Client: My target is the uncharacterized Dictyostelium discoideum protein DDB_G0275933: MSKPRQSTLDPEDKKYLEIPDSEVVLPAAVDSYLRQKLKDQSLKECSSHVAAFADCSKDKYISVVWECRELQQLMKNCLVEYTTSERLIGMKREWVDASKKRIYEKRLQKELESKEPTPKK

My starting design is an 88-residue minibinder: SLEEIVEFLLDLIYHAKFFVDVDPNNPEIVELRRIIYKNIDGLKELLRMAGEEGREMYEIVERAEKNKSEDDFEEIVQEVLRVVRESQ

Predicted complex (target, then binder):
Amino acid sequence: MSKPRQSTLDPEDKKYLEIPDSEVVLPAAVDSYLRQKLKDQSLKECSSHVAAFADCSKDKYISVVWECRELQQLMKNCLVEYTTSERLIGMKREWVDASKKRIYEKRLQKELESKEPTPKK
Amino acid sequence: SLEEIVEFLLDLIYHAKFFVDVDPNNPEIVELRRIIYKNIDGLKELLRMAGEEGREMYEIVERAEKNKSEDDFEEIVQEVLRVVRESQ
């Protein structure tokens, strides 16, 4: 099980999802990071296709157009499949939801501090 | 055919754009980029040497290569291929 950031929330507490998306800012730097991460993942998933194309094409000139055409298409199709806008949207959703969790945790901590037990006396 | 060369060349340019932001310290990626650029350069030279039609295609490919937008690159590819087919 992999979690990019430690959380103190009960895993079953999902009230943080009620925070509107409008309260979360997705910085341009995060957008760039997610796009790069998606490309890195696609290269990992498509590594055999990438290697096959590289081996086929490295010592060819004009003949690469026909001799490596199928391998180029397999590589392109694989990379495109793993870098769809749908996948990027999913990664952005995960980041936004994680941000909501952090906001919710801060609100709970602040509420807890304002509700310190009052002695009976 | 000239169309086949242009189609393959545009796909290589897509890959060059794809890999521009990928980890430059990964030796396998550095080698892949080198291979891609070498093939791009060779095929562009072939177009430039293929008479007037080839030089026209060379200039269209040059414009596509300099386009900074990845999001509409496939649309640009299809438009170029339509122009090539209609010139036949």
């Amino acid at each position: 099980m992999s979690k990019p950031r430690q959380s103190t929330l009960d895993p079953e507490d999902k009230k943080y999802l009620e925070i509107p998306d409008s309260e979360v800012v997705l910085p341009a730097a995060v957008d760039s990071y997610l796009r790069q991460k998606l490309k890195d993942q696609s290269l990992k998933e498509c590594s055999s296709h990438v290697a096959a194309f590289a081996d086929c094409s490295k010592d060819k000139y004009i003949s690469v157009v026909w001799e490596c055409r199928e391998l180029q298409q397999l590589m392109k199709n694989c990379l495109v499949e793993y870098t769809t806008s749908e996948r990027l949207i999913g990664m952005k959703r995960e980041w936004v939801d994680a941000s909501k969790k952090r906001i919710y945790e801060k609100r709970l901590q602040k509420e807890l501090e304002s509700k310190e037990p009052t002695p009976k006396k | 055919s000239l169309e086949e060369i242009v189609e393959f060349l545009l796909d290589l340019i897509y890959h060059a754009k794809f890999f521009v932001d990928v980890d430059p310290n990964n030796p396998e990626i550095v080698e892949l980029r080198r291979i891609i650029y070498k093939n791009i350069d060779g095929l562009k030279e072939l177009l430039r040497m293929a008479g007037e039609e080839g030089r026209e295609m060379y200039e269209i490919v040059e414009r596509a290569e300099k386009n900074k937008s990845e999001d509409d690159f496939e649309e640009i590819v299809q438009e170029v291929l339509r122009v090539v087919r209609e010139s036949q």

What is the site like?

Consultant: It is mostly helical. The target offers nonpolar residues such as Leu43, Phe53, Val65 and Leu79, along with positively charged Lys39, Arg69 and Lys76. The binder meets them mainly with helices 1 and 2. Every structure and binding effect here is computed rather than measured.

Client: What does F8L do in helix 1, where the binder's Phe8 touches target Phe53, Val64, Val65, Arg69 and Gln72?

Consultant: Predicted binding is stronger, making this the best design so far. Leu8 rests against target Val65, Trp66 and Arg69, while binder Asp11 gains bonds to target Arg69 and Gln72. The smaller side chain may let the helix settle differently.

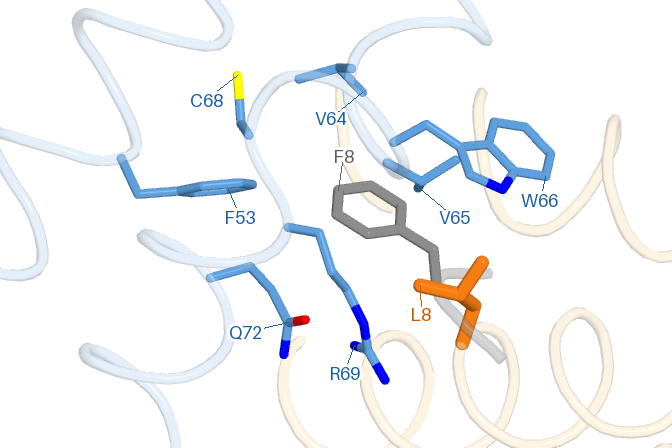
F8L, with the old side chain gray, the new one orange, and target residues including Val65, Trp66 and Arg69 blue. Only one of the repeated predictions is pictured each time, with dashes for its possible hydrogen bonds; only those that persist from model to model count as bonds in the text.

Client: And D11E? That helix 1 aspartate now forms salt bridges with target Arg69 and Lys76 and a hydrogen bond with Gln72.

Consultant: The modelled interaction gets much weaker, so Asp11 stays. Glu11 reaches target Gln72, Gln73 and Lys76 but loses Arg69. With the charge unchanged, the extra length is the likely problem.

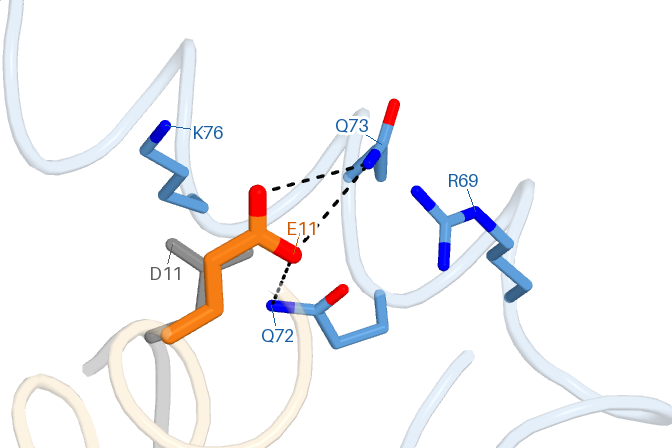
D11E beside target Arg69, Gln72, Gln73 and Lys76.

Client: What about L8F+F19L? Leu8 lies against target Val65, Trp66 and Arg69, and Phe19, further along helix 1, against target Val50, Met75 and Leu79.

Consultant: This pair strengthens predicted binding and becomes the best design so far. The binder shifts, Phe8 recovers its original contacts, and Leu19 only grazes target Leu43. F19L is now the sole difference from the start, so leucine is favored there, perhaps because it lets the helix seat better.

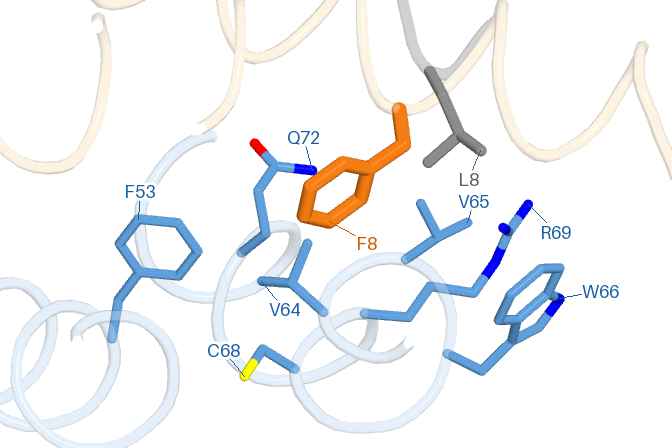
L8F among target Phe53, Val64, Val65, Arg69 and Gln72.

Client: How does D11Q+V22D+L46W fare? Asp11 bonds to target Gln72 and Lys76, loop residue Val22 touches target Lys39 and Leu43, and Leu46 in helix 2 meets target Ile62.

Consultant: Predicted binding is about the same, and none is kept. Gln11 hydrogen-bonds to target Lys76, Asp22 bonds to target Gln36 but approaches the like-charged Asp40, and Trp46 still meets target Ile62. Gains and losses may cancel.

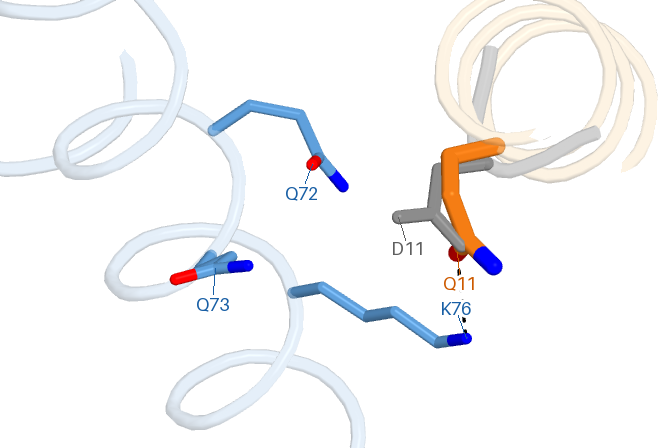
D11Q near target Gln72, Gln73 and Lys76.

Client: What happens with H15W+F18L in helix 1? His15 hydrogen-bonds to target Gln72 and touches Met75 and Lys76. Phe18 nestles among target Lys39, Leu43, Leu79 and Thr83.

Consultant: Predicted binding is far weaker, and both are dropped. Trp15 adds target Leu79 but loses the hydrogen bond, while Leu18 gives up target Leu43 and Thr83. Either loss could be responsible.

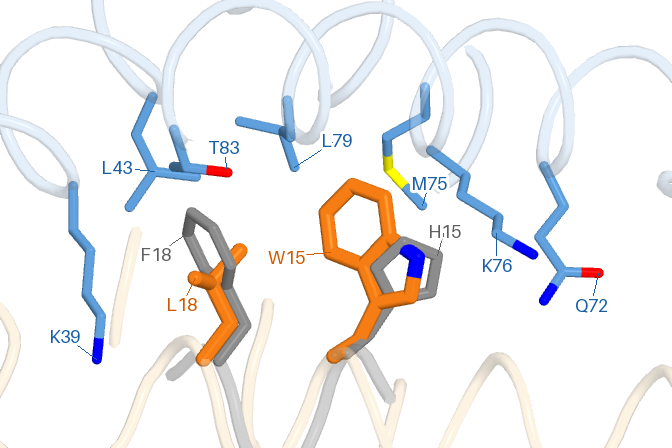
H15W+F18L with target Lys39, Leu43, Gln72, Met75 and Leu79.

Client: And D23K+N39V+E70Y? Loop residue Asp23 skims target Gln36 and Asp40, Asn39 in helix 2 skims target Ser57, Lys60, Tyr61 and Val64, and Glu70 in helix 4 pairs with target Lys39.

Consultant: Together they make the modelled interaction much weaker and are set aside. Lys23 and Val39 make only glancing contacts, and Tyr70 has no lasting partner. The lost salt bridge is a plausible cause, though this design cannot isolate it.

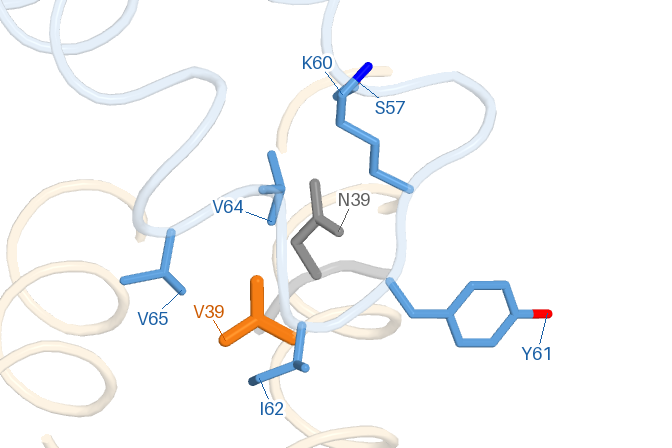
N39V near target Ser57, Ile62, Val64 and Val65.

Client: What of H15L+K38R+N39M? His15 bonds to target Gln72, Lys38 in helix 2 bonds to the target backbone at Lys58 and Lys60, and binder Asn39 makes light contact.

Consultant: There is little change in predicted binding, so none carries forward. Leu15 retains only target Met75 and Arg38 disengages, but Met39 reaches target Phe53, Ser57 and Val64. That nonpolar contact may offset the lost hydrogen bonds.

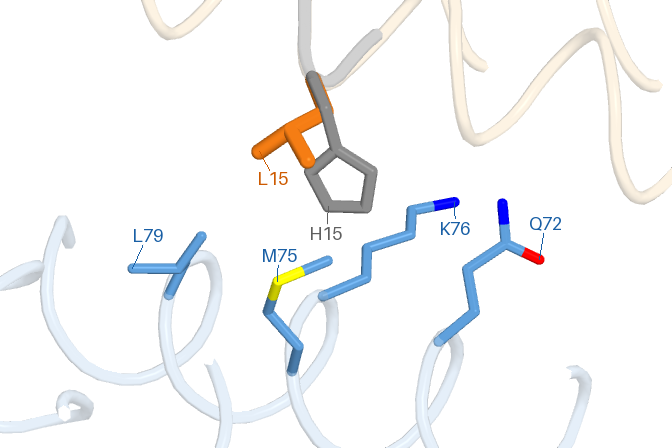
H15L beside target Gln72, Met75, Lys76 and Leu79.

Client: Does N39S alone matter, given that asparagine's light contact around target Ser57 and Val64?

Consultant: The modelled interaction is essentially unchanged, and binder Asn39 stays. Serine makes no persistent contact, suggesting that the asparagine contributes little.

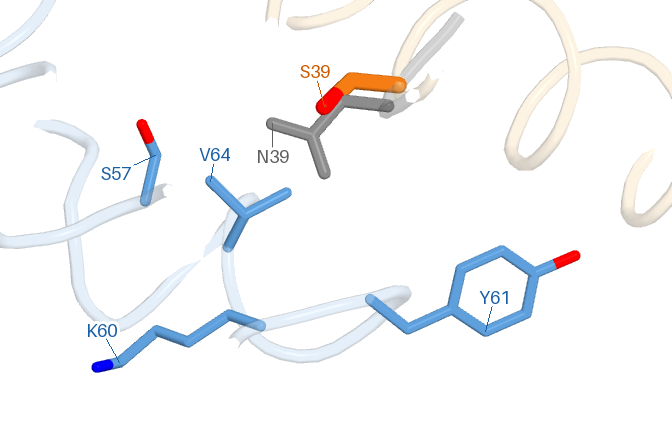
N39S near target Ser57, Lys60, Tyr61 and Val64.

Client: How about F18K, replacing the ring that sits among target Lys39, Leu43, Leu79 and Thr83?

Consultant: Predicted binding is much weaker, so Phe18 remains. The binder cannot be placed reliably, which leaves its new contacts unknown. Lysine probably suits this largely nonpolar patch poorly, especially beside the target's positive Lys39.

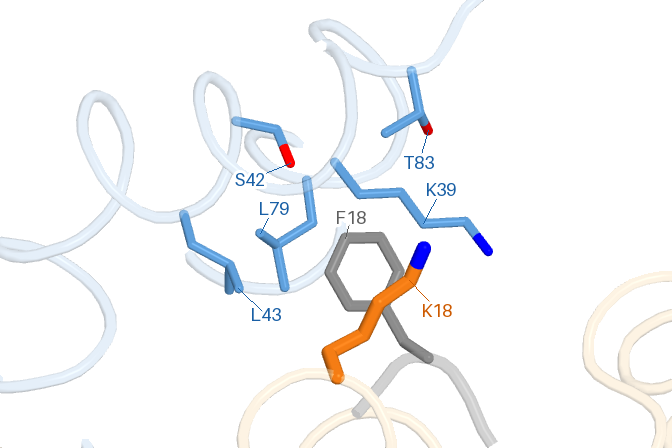
F18K with target Lys39, Leu43, Leu79 and Thr83.

Client: And E31A+K38R in helix 2? Glu31 has no regular target partner, while Lys38 bonds to the target backbone at Lys58 and Lys60.

Consultant: The modelled interaction gets slightly weaker, and neither is kept. Ala31 stays out of contact, and Arg38 keeps those backbone bonds and adds target Ser57. Some helix 1 contacts fade, but the local changes do not explain the dip.

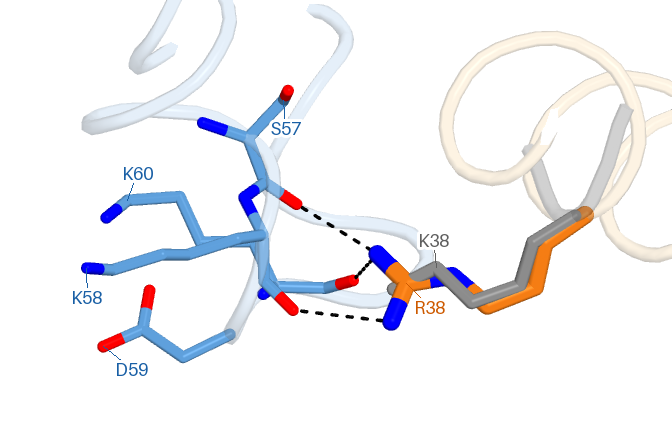
K38R beside target Ser57, Lys58 and Lys60.

Client: What does I5F+D23K do? Ile5 in helix 1 leans on target Val65 and Trp66, and Asp23 brushes target Gln36 and Asp40.

Consultant: It leaves predicted binding far weaker and is discarded. No dependable bound arrangement emerges. The ring may be too bulky, but D23K also appears in another design that fares badly, so either could be at fault.

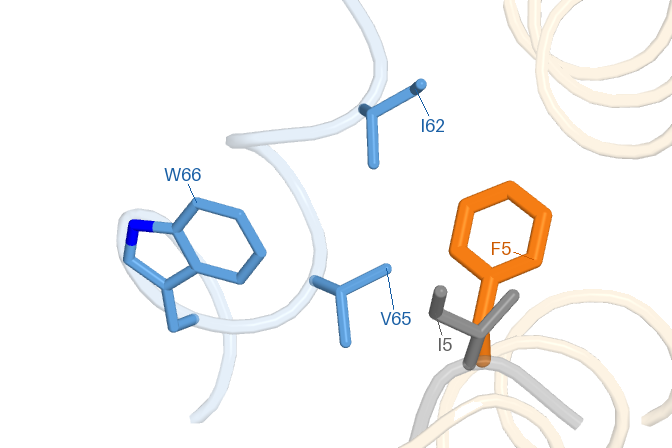
I5F near target Ile62, Val65 and Trp66.

Client: And I5V, shortening that same side chain against target Val65 and Trp66?

Consultant: Predicted binding holds about level, and Ile5 is retained. Val5 only brushes target Val65, so close contact here seems dispensable.

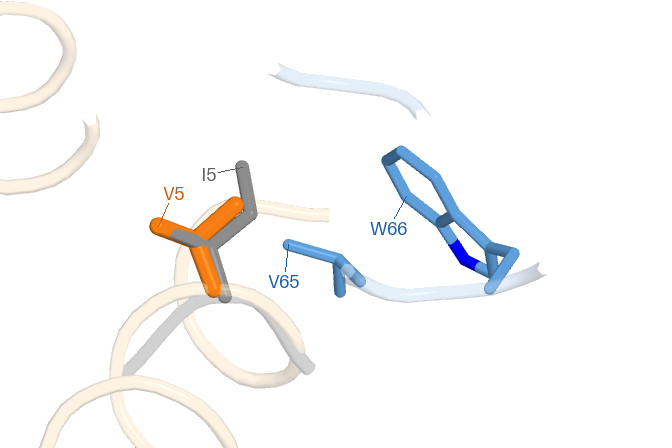
I5V beside target Val65 and Trp66.

Client: What about L19V, where the leucine just grazes target Leu43?

Consultant: The modelled interaction becomes far weaker, so Leu19 stays. Val19 touches target Leu79, while binder Asp11 loses target Gln72. Since leucine also beats phenylalanine, this position may need a particular shape to seat the helix. Valine is also a poorer helix former.

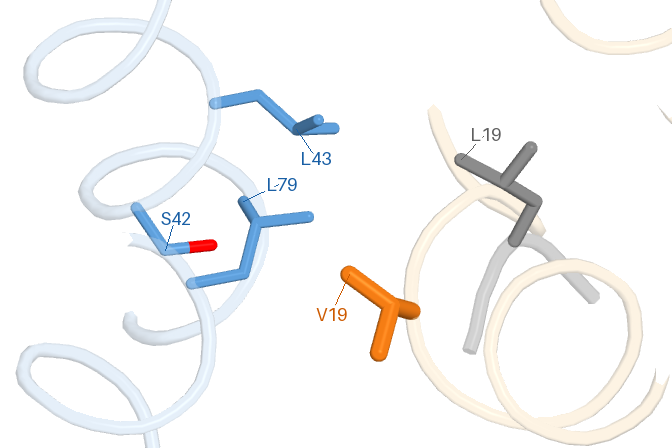
L19V near target Ser42, Leu43 and Leu79.

Client: How does I5V+F18H+E45V compare? Ile5 meets target Val65 and Trp66, Phe18 covers the patch around target Leu43 and Leu79, and Glu45 in helix 2 has no stable contact.

Consultant: Predicted binding is much weaker, and the set is dropped. His18 keeps the ring's neighbors and hydrogen-bonds to target Ser42, Val5 skims target Val65, and Val45 stays unengaged. Since I5V alone is neutral, I suspect the more polar ring, though E45V is not ruled out.

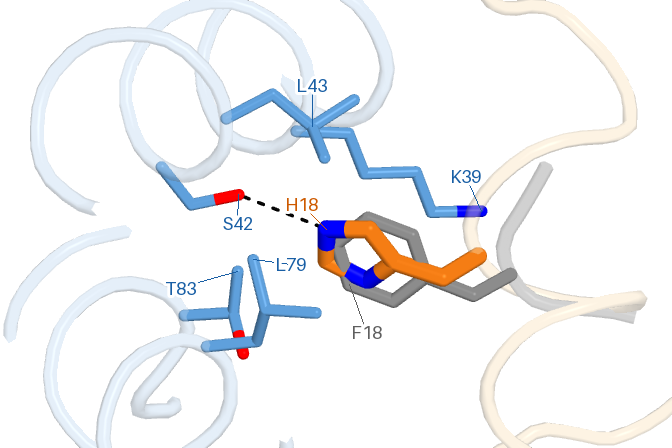
F18H among target Lys39, Ser42, Leu43, Leu79 and Thr83.

Client: And Y14W+V30A+E45V? Tyr14 in helix 1 lies against target Lys76 and Val80, while Val30 and Glu45 in helix 2 make no lasting contact.

Consultant: The modelled interaction gets stronger, and all three carry forward. Trp14 keeps both partners and adds target Leu79, while Ala30 and Val45 remain off the interface. The larger ring probably covers more nonpolar surface, but no design separates its effect from the other two.

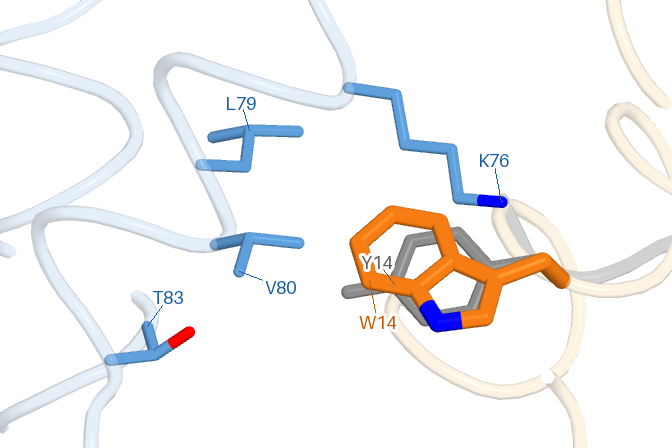
Y14W beside target Lys76, Leu79, Val80 and Thr83.

Client: Which design is best overall?

Consultant: The one carrying Y14W+F19L+V30A+E45V, with a confidently modelled interface and far stronger predicted binding than the start: SLEEIVEFLLDLIWHAKFLVDVDPNNPEIAELRRIIYKNIDGLKVLLRMAGEEGREMYEIVERAEKNKSEDDFEEIVQEVLRVVRESQ

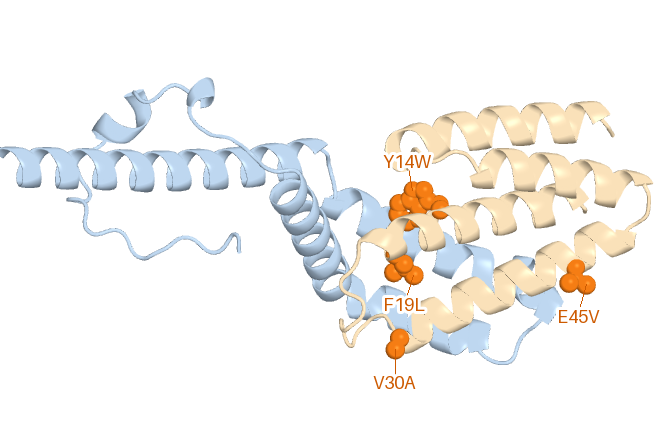
The whole final complex, with the target pale blue, the binder pale orange, and side chains that differ from the start as orange spheres.

Client: So what does this target want from a binder?

Consultant: The predictions favor an interface led by helix 1, with nonpolar rings at Phe18 and probably Trp14 covering target Leu43, Leu79 and Val80. Binder position 19 prefers leucine to phenylalanine or valine, and position 8 accepts phenylalanine or leucine against target Val65. From helix 2, Leu32 and Ile35 add nonpolar contact around target Phe53.

Around that core, the best model pairs binder Glu7 with target Arg69, Asp11 with target Lys76, and Asp21 and Glu70 with target Lys39, while His15 hydrogen-bonds to target Gln72.

The predictions argue against glutamate at binder position 11 and lysine at 18. Leucine or histidine at 18, H15W, I5F, D23K and E70Y also deserve caution, although the evidence against them comes only from combined substitutions.